Designing a nanobody against a Photobacterium carrier domain

A phenylalanine on a short helix is the most distinctive residue of this site, the lone aromatic hydrocarbon among acidic, polar and aliphatic neighbours. It belongs to our target, a carrier domain-containing protein from Photobacterium. All structures and effects on binding described here come from computation, and none is measured.

Target sequence: MKGSTMNKAEIINELCQYLETEVEDFCRETHLDTSFSRLGLDSMGHVQLSAILEKHTGQEIDPTLGFDYPTINSLINHLFSTAEEPANAL

Starting nanobody: QVQLVESGGGLVQAGGSLRLSCAASGSIGGIIAMGWYRQAPGKQRELVAAIFYDGGIIYADSVKGRFTLSRDNAKNTVYLQMNSLKPEDTAVYYCNVYIRSKYWGQGTQVTVSS

Structure prediction before any mutation:
């Protein structure tokens, strides 16, 4: 039985699958560090990003999170950084 | 320097209505989203409704069809019309605006009695 913990690759895959349906010319090989604004994602796209993240994390994810962390990689780094609990972050 | 002024909370019977308002002032150029969150005793704060820069609106599933969010751009004010209120809607309702970070109002109490 796989654990119930977050899987980085699974989250990236689902975010990319969604963006491939919503964003013309999205390329998961080259756009993981491209901002959602540059990709042309609208507000409802941001809402869907947060819903995908909620599904995988089991936490409420604010629909504005993608404005703070505006790329797939930055979202993922944020989620996994907080999950690691950087106890001495100074 | 952002100020948010909430009003419209109070005590209401189940099935009743309230209208909340929140006026934003100060350094408010470039608003990305405005809306309402709520926090009931012993629970975490949750999104109720938000309106984005492009006019997109989201509602929490628990309030869809009962609550309506609107915005008066000239006054930088959002309104939350809350209809068919239930006791589980009892919470402190916080106005929120996102510019480059989130700014919060002081909260307005909504109490729905059975």
């Amino acid at each position: 039985m796989k654990g119930s913990t977050m899987n980085k690759a699974e989250i990236i895959n689902e975010l990319c699958q969604y963006l491939e349906t919503e964003v013309e010319d999205f390329c998961r090989e080259t756009h993981l560090d491209t901002s959602f604004s540059r990709l042309g994602l609208d507000s409802m796209g941001h809402v869907q990003l947060s819903a995908i993240l909620e599904k995988h994390t089991g936490q409420e994810i604010d629909p504005t999170l993608g404005f703070d962390y505006p790329t797939i990689n930055s979202l993922i780094n944020h989620l996994f950084s907080t999950a690691e609990e950087p106890a001495n972050a100074l | 320097q952002v100020q948010l002024v909430e009003s419209g909370g109070g005590l209401v019977q189940a099935g009743g209505s309230l209208r909340l308002s929140c006026a934003a002032s100060g350094s408010i150029g470039g608003i990305i989203a405005m809306g309402w969150y709520r926090q009931a005793p012993g629970k975490q704060r949750e999104l109720v409704a938000a309106i984005f820069y492009d006019g997109g609106i989201i509602y929490a599933d628990s309030v869809k069809g009962r609550f309506t969010l609107s915005r008066d751009n000239a006054k930088n004010t959002v309104y939350l019309q809350m209809n068919s209120l239930k006791p589980e809607d009892t919470a402190v309702y916080y106005c929120n605006v996102y510019i480059r970070s989130k700014y919060w109002g002081q909260g307005t109490q909504v109490t729905v009695s059975s």

Residues are numbered sequentially along each chain, without an antibody scheme. That phenylalanine is target F67, and at the outset binder I32, F52, Y53 and Y98 surround it. In the framework, binder Y37 hydrogen-bonds to target D62 and binder L47 rests against target P63. Each round edits the nanobody and is compared with the baseline, the best design so far.

Q: What follows from D to S at position 54, in CDR2, and K to V at position 102, in CDR3?

A: Predicted affinity decreases sharply, and the binder can no longer be reliably placed. In the baseline, binder D54 hydrogen-bonds to the side chain and backbone of target S43, despite the like charge of target D42 nearby. Binder K102 forms a salt bridge with target D62. Both charges go at once, so either loss could be responsible.

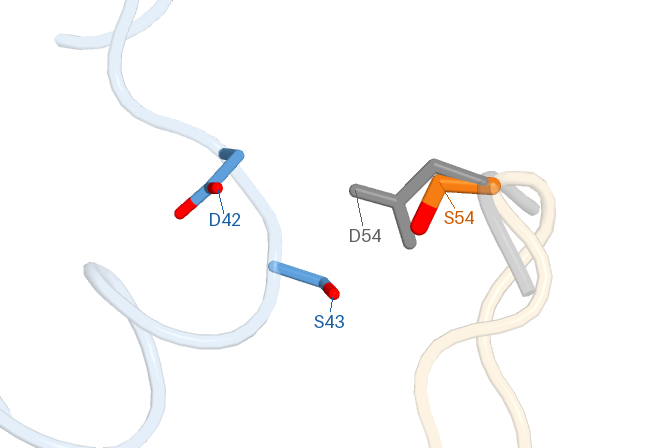
D to S at position 54 near target D42 and S43, overlaid on the earlier pose, with the old side chain gray, the new one orange and target residues blue. Here and below, any dashes link polar atoms that lie close in one sampled model; only those that persist from model to model count as bonds in the text.

Q: What about F to Q at position 52, in CDR2, and K to P at position 102?

A: The pair is predicted to be highly deleterious, leaving no dependable pose. Binder F52 covers target S43, V47, P63 and F67, a largely nonpolar patch that probably suits glutamine poorly. Proline also removes the salt bridge and constrains the backbone.

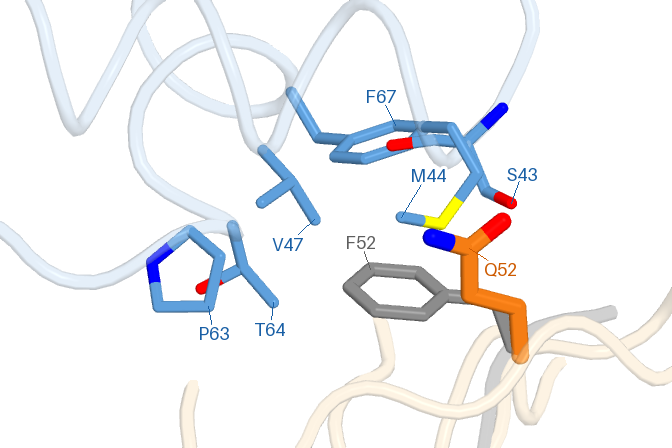
F to Q at position 52, overlaid on the earlier pose, with target S43, V47, P63 and F67.

Q: How do I to L at position 32, in CDR1, and D to E at position 54 fare?

A: The modelled interface deteriorates badly, and docking becomes uncertain. Binder I32 lies against target F67, and leucine branches differently. Glutamate keeps the charge but may overshoot target S43. Similar chemistry does not guarantee a similar fit.

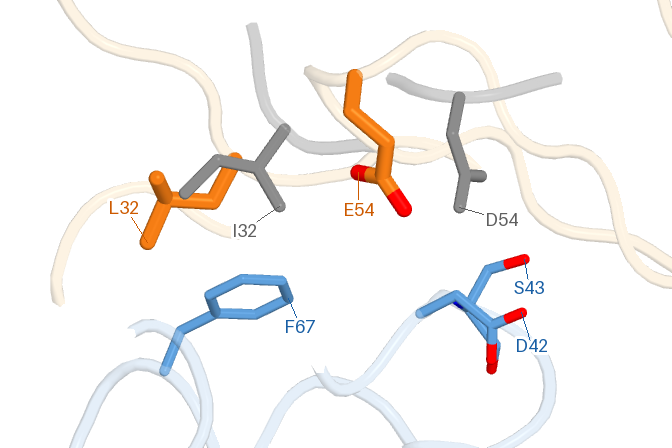
D to E at position 54 and I to L at position 32, with target D42, S43 and F67.

Q: Within CDR3, what comes of Y to F at position 98 and R to K at position 100?

A: Predicted affinity decreases. Binder F98 still lies against target T64, F67 and D68, but lacks the hydroxyl that hydrogen-bonded to D68. Binder residue 100 only grazes target D68 in either form, so the lost bond is the likelier cause, even though binder I58 gains contact with target P63.

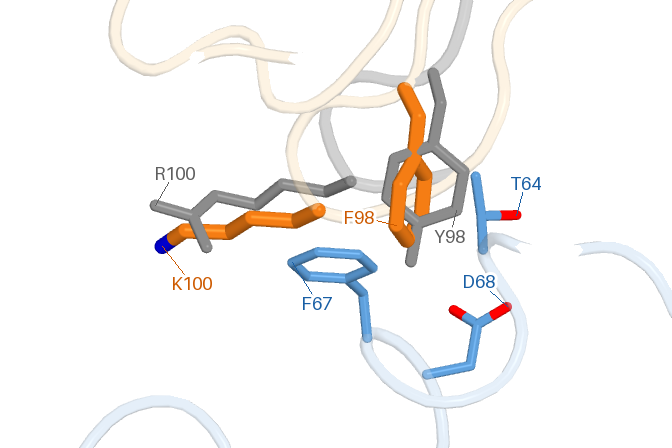
Y to F at position 98 and R to K at position 100, with target T64, F67 and D68.

Q: What happens with I to K at position 32 and I to V at position 58, in CDR2?

A: The modelled interface improves, and both edits enter the baseline. Binder K32 still touches target F67, and the smaller binder V58 still touches target V47, so these contacts do not explain the gain. Lysine may offer the ring its hydrocarbon stem while bringing positive charge to an acidic site.

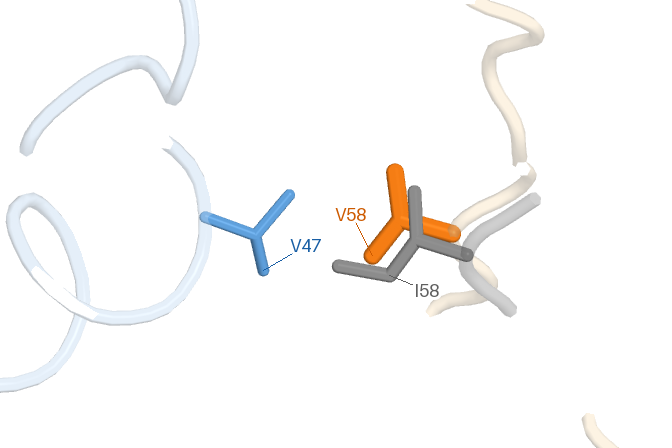
I to V at position 58 beside target V47.

Q: Suppose we make D to T at position 54 and Y to G at position 98?

A: This is predicted to be very harmful, and no trustworthy complex emerges. Threonine drops the carboxylate facing target S43, while glycine removes the ring that meets target F67 and bonds to target D68. We keep the baseline.

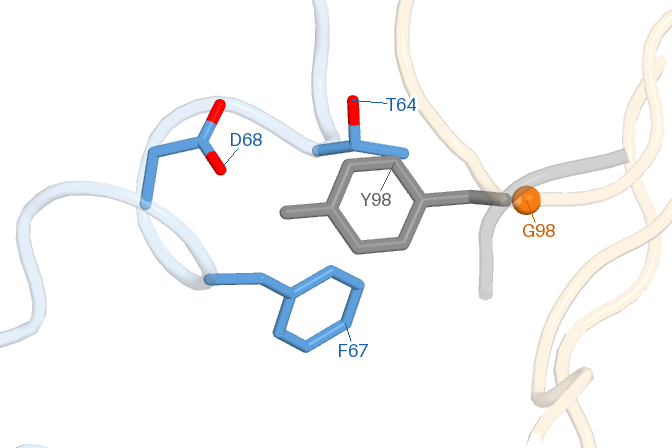
Y to G at position 98, overlaid on the earlier pose, with target T64, F67 and D68.

Q: And F to N at position 52 with K to N at position 102?

A: Predicted affinity decreases steeply, with the pose unresolved. Asparagine is probably too small and polar to replace binder F52 against target V47, P63 and F67. At binder position 102 it cannot preserve the salt bridge to target D62, and may fall short of target T64, to which the lysine now hydrogen-bonds.

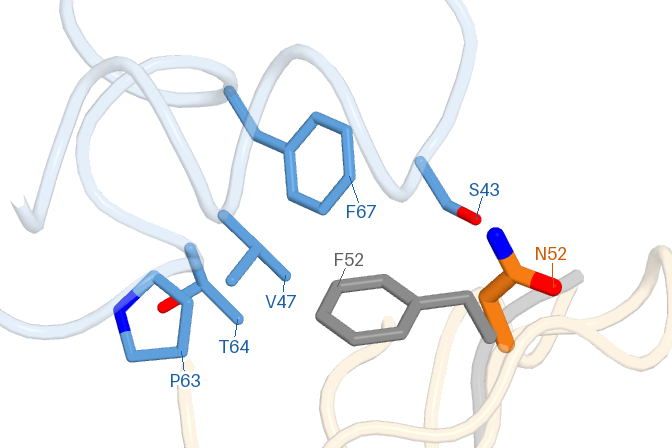
F to N at position 52, overlaid on the earlier pose, with target S43, V47, P63, T64 and F67.

Q: What is the effect of K to W at position 32 and Y to W at position 98?

A: Together they are predicted to be strongly deleterious, and the model cannot settle on a placement. Both original side chains touch target F67, so two indoles may crowd it. The tyrosine hydroxyl that serves target D68 is gone as well.

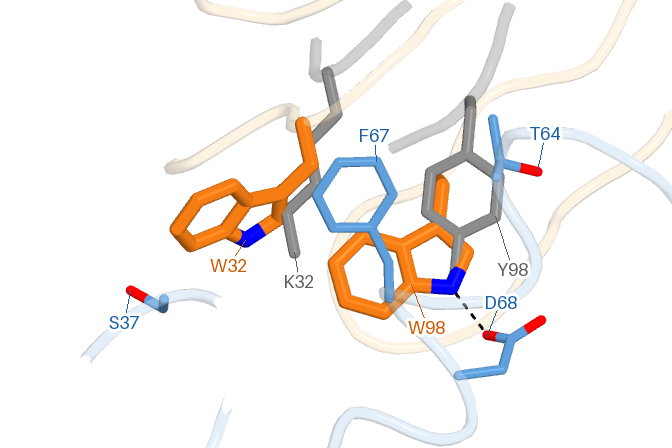
Y to W at position 98 and K to W at position 32, with target S37, T64, F67 and D68.

Q: Where do K to Y at position 32 and K to H at position 102 take us?

A: The modelled interface deteriorates greatly, and the binder sits differently. Binder Y32 leaves target F67, touching target S37 and hydrogen-bonding to target H46 and the backbone of target L41. Binder H102 finds no lasting partner, where lysine held target D62 and T64. New hydrogen bonds need not make a better design.

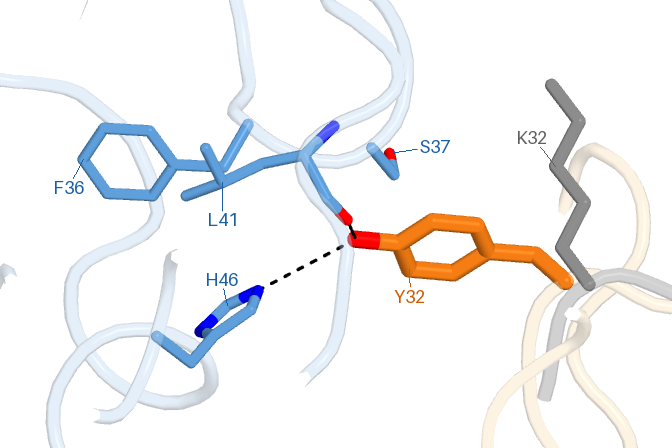
K to Y at position 32, with the old binder overlaid on the new pose, near target F36, S37, L41 and H46.

Q: Within CDR2, what about D to E at position 54 and G to N at position 56?

A: A large decrease in predicted affinity follows, without a credible pose. The longer acid may again miss its bonds to target S43. Binder G56 only brushes target S43 and M44, and there may be little room for a side chain.

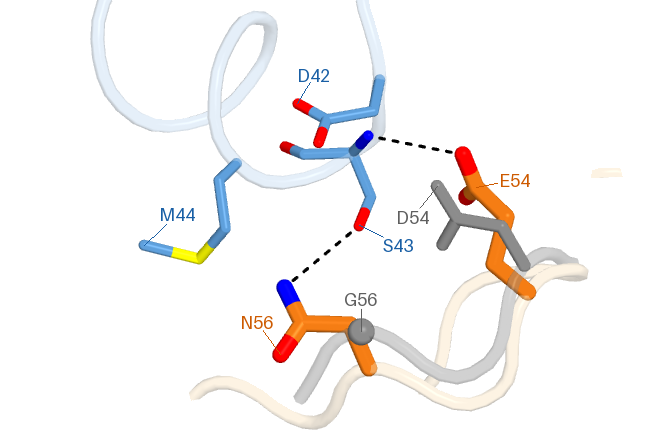
D to E at position 54 and G to N at position 56, with target D42, S43 and M44.

Q: How does the design respond to G to W at position 56 and Y to F at position 98?

A: These edits are predicted to be severely harmful, and the binding mode is left undefined. Tryptophan adds great bulk near target S43 and M44, and phenylalanine gives up the hydrogen bond to target D68. Their effects cannot be separated.

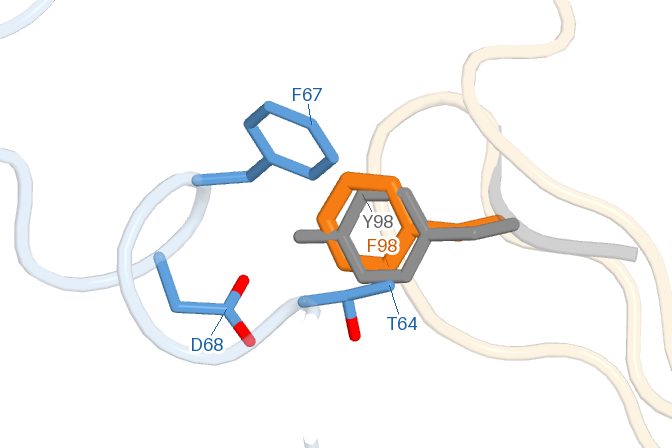
Y to F at position 98 beside target T64, F67 and D68.

Q: What do F to D at position 52 and R to T at position 100 do?

A: Predicted affinity decreases heavily, again with no reliable docking. Binder R100 only skims target D68, so suspicion falls on the aspartate, which puts a charge where a ring covered target V47, P63 and F67.

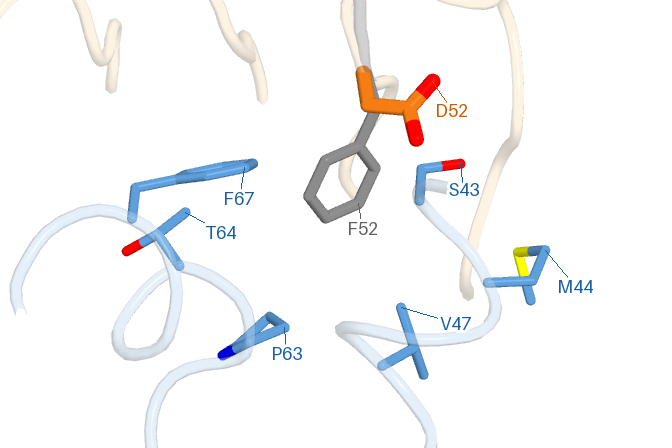
F to D at position 52, overlaid on the earlier pose, with target S43, V47, P63, T64 and F67.

Q: Now take K to L at position 32 and V to I at position 58. What results?

A: The modelled interface deteriorates drastically, and the pose becomes doubtful. The baseline residues touch target F67 and V47 respectively. This variant is simply the starting nanobody with leucine at position 32, which suggests that leucine fits poorly here, for reasons the contacts do not reveal.

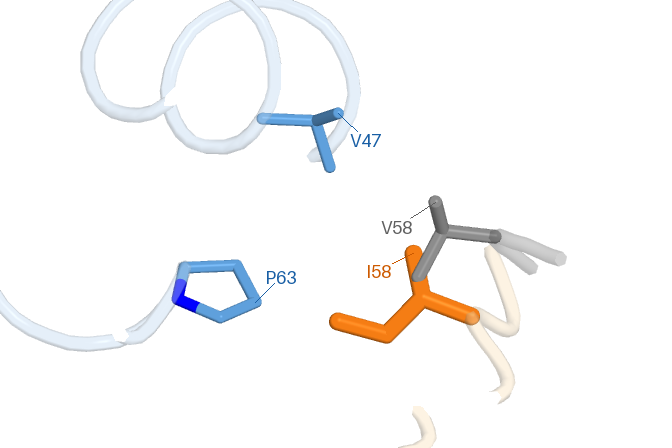
V to I at position 58 beside target V47 and P63.

Q: What of K to V at position 32 and Y to F at position 98?

A: The combination is predicted to be highly deleterious. Both new residues still meet target F67, and binder F98 touches target T64 and D68 too. The lysine's charge and the hydrogen bond to target D68 are lost, so nonpolar contact alone seems insufficient.

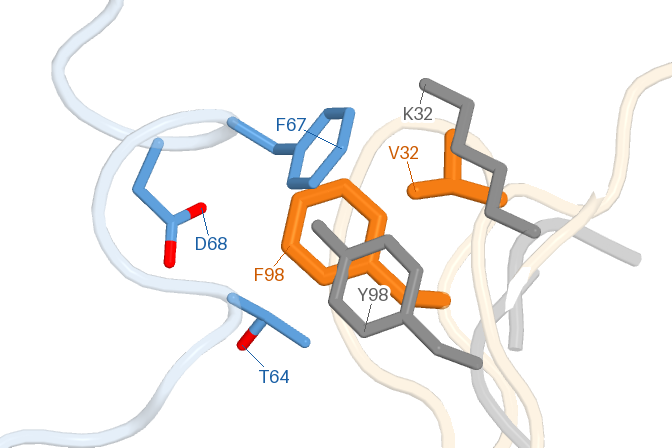
Y to F at position 98 and K to V at position 32, with target T64, F67 and D68.

Q: What follows from Y to F at position 53, in CDR2, and K to R at position 102?

A: Predicted affinity increases, and this becomes the baseline. Binder F53 keeps target F67 and adds contact with target D42. Binder R102 trades the salt bridge with target D62 for one with target D68, and hydrogen-bonds to both side chain and backbone of target T64. Arginine's broad guanidinium group plausibly suits several partners at once.

Elsewhere, binder A33 reaches target F67, binder Y37 bonds to target T64, and binder L47 touches target D62. Binder F52 and V58 leave target V47, and binder Y98 loses its bond to target D68. Neither edit can take sole credit.

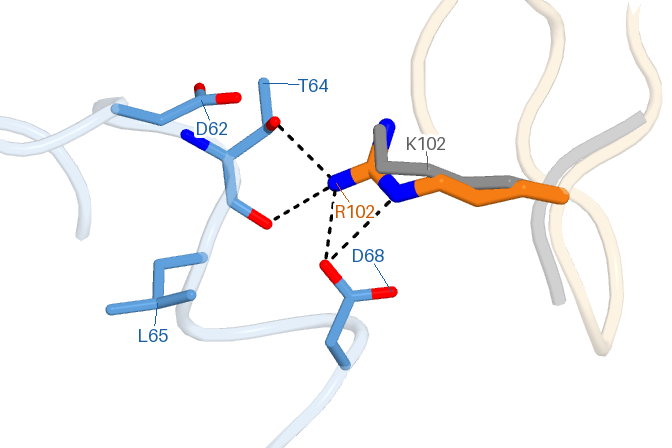
K to R at position 102, with the old binder overlaid on the new pose, near target D62, T64, L65 and D68.

Q: And F to G at position 53 with D to S at position 54?

A: Both together are predicted to be very harmful. Binder G53 has no stable contact, where the ring met target D42 and F67. Binder S54 still bonds to target S43 but loses the backbone bond. Binder F52 regains target V47, while binder A33 loses target F67. Removing the like charge near target D42 apparently cannot offset these losses.

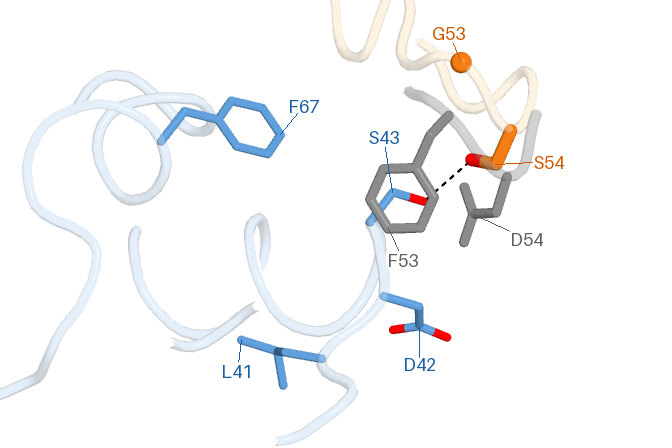
D to S at position 54 and F to G at position 53, with target L41, D42, S43 and F67.

Q: How about K to L at position 32 and F to Y at position 53?

A: The modelled interface deteriorates. Binder L32 stays against target F67, but binder Y53 exchanges its contacts with target D42 and F67 for a hydrogen bond to the backbone of target L41. Binder F52 also loses target P63. The hydroxyl may draw the ring away, though leucine is suspect too.

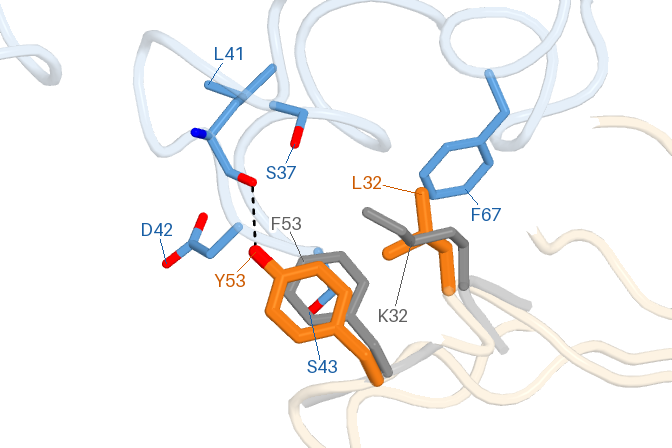
F to Y at position 53 and K to L at position 32, with target S37, L41, D42, S43 and F67.

Q: What happens with A to V at position 33, in CDR1, and Y to H at position 98?

A: The pair is predicted to be beneficial, and both edits are kept. Binder V33 touches target T64 as well as F67, perhaps filling space that alanine leaves open. Binder H98, like the tyrosine in the baseline, lies against target F67 and hydrogen-bonds to its backbone. Binder F52 loses target P63 and T64, and the gain cannot be assigned to one edit.

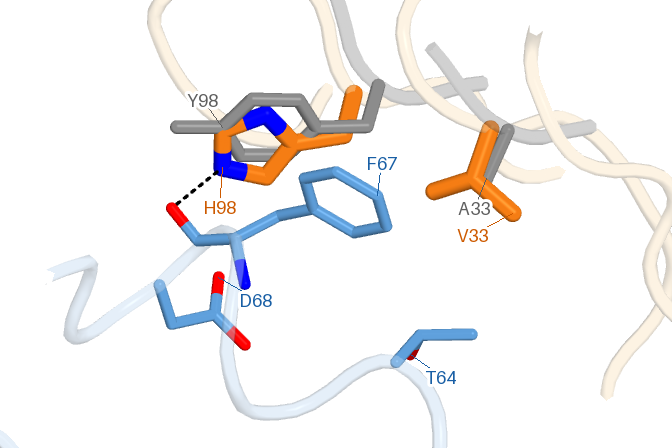
Y to H at position 98 and A to V at position 33, with target T64, F67 and D68.

This design is the best overall, with a confidently modelled interface and a large increase in predicted affinity over the start. It carries K32, V33, F53, V58, H98 and R102.

Final nanobody: QVQLVESGGGLVQAGGSLRLSCAASGSIGGIKVMGWYRQAPGKQRELVAAIFFDGGIVYADSVKGRFTLSRDNAKNTVYLQMNSLKPEDTAVYYCNVHIRSRYWGQGTQVTVSS

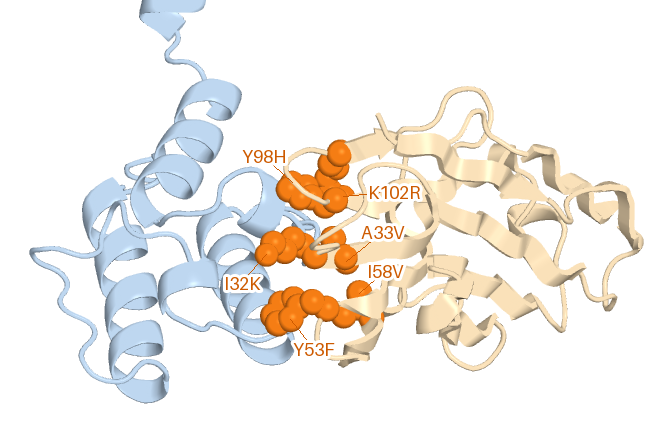
The final complex, with the target pale blue, the binder pale orange and side chains that differ from the start as orange spheres.

So what does this target want? The predictions favor enclosing target F67 with binder K32, a small branched V33, phenylalanines at 52 and 53, and a ring at 98 that can donate a hydrogen bond. They favor binder D54 for target S43, and a long cation at 102, with arginine engaging target T64 and D68. Binder Y37 bonds to target D62 and T64, while binder L47 and V58 cover target P63.

Since the edits come in pairs, the cautions are inferences. The predictions disfavor polar replacements at binder position 52, glycine at 53, substitutes for the aspartate at 54, side chains at 56 and loss of charge at 102. They also argue against leucine, valine or large rings at 32, and phenylalanine, tryptophan or glycine at 98.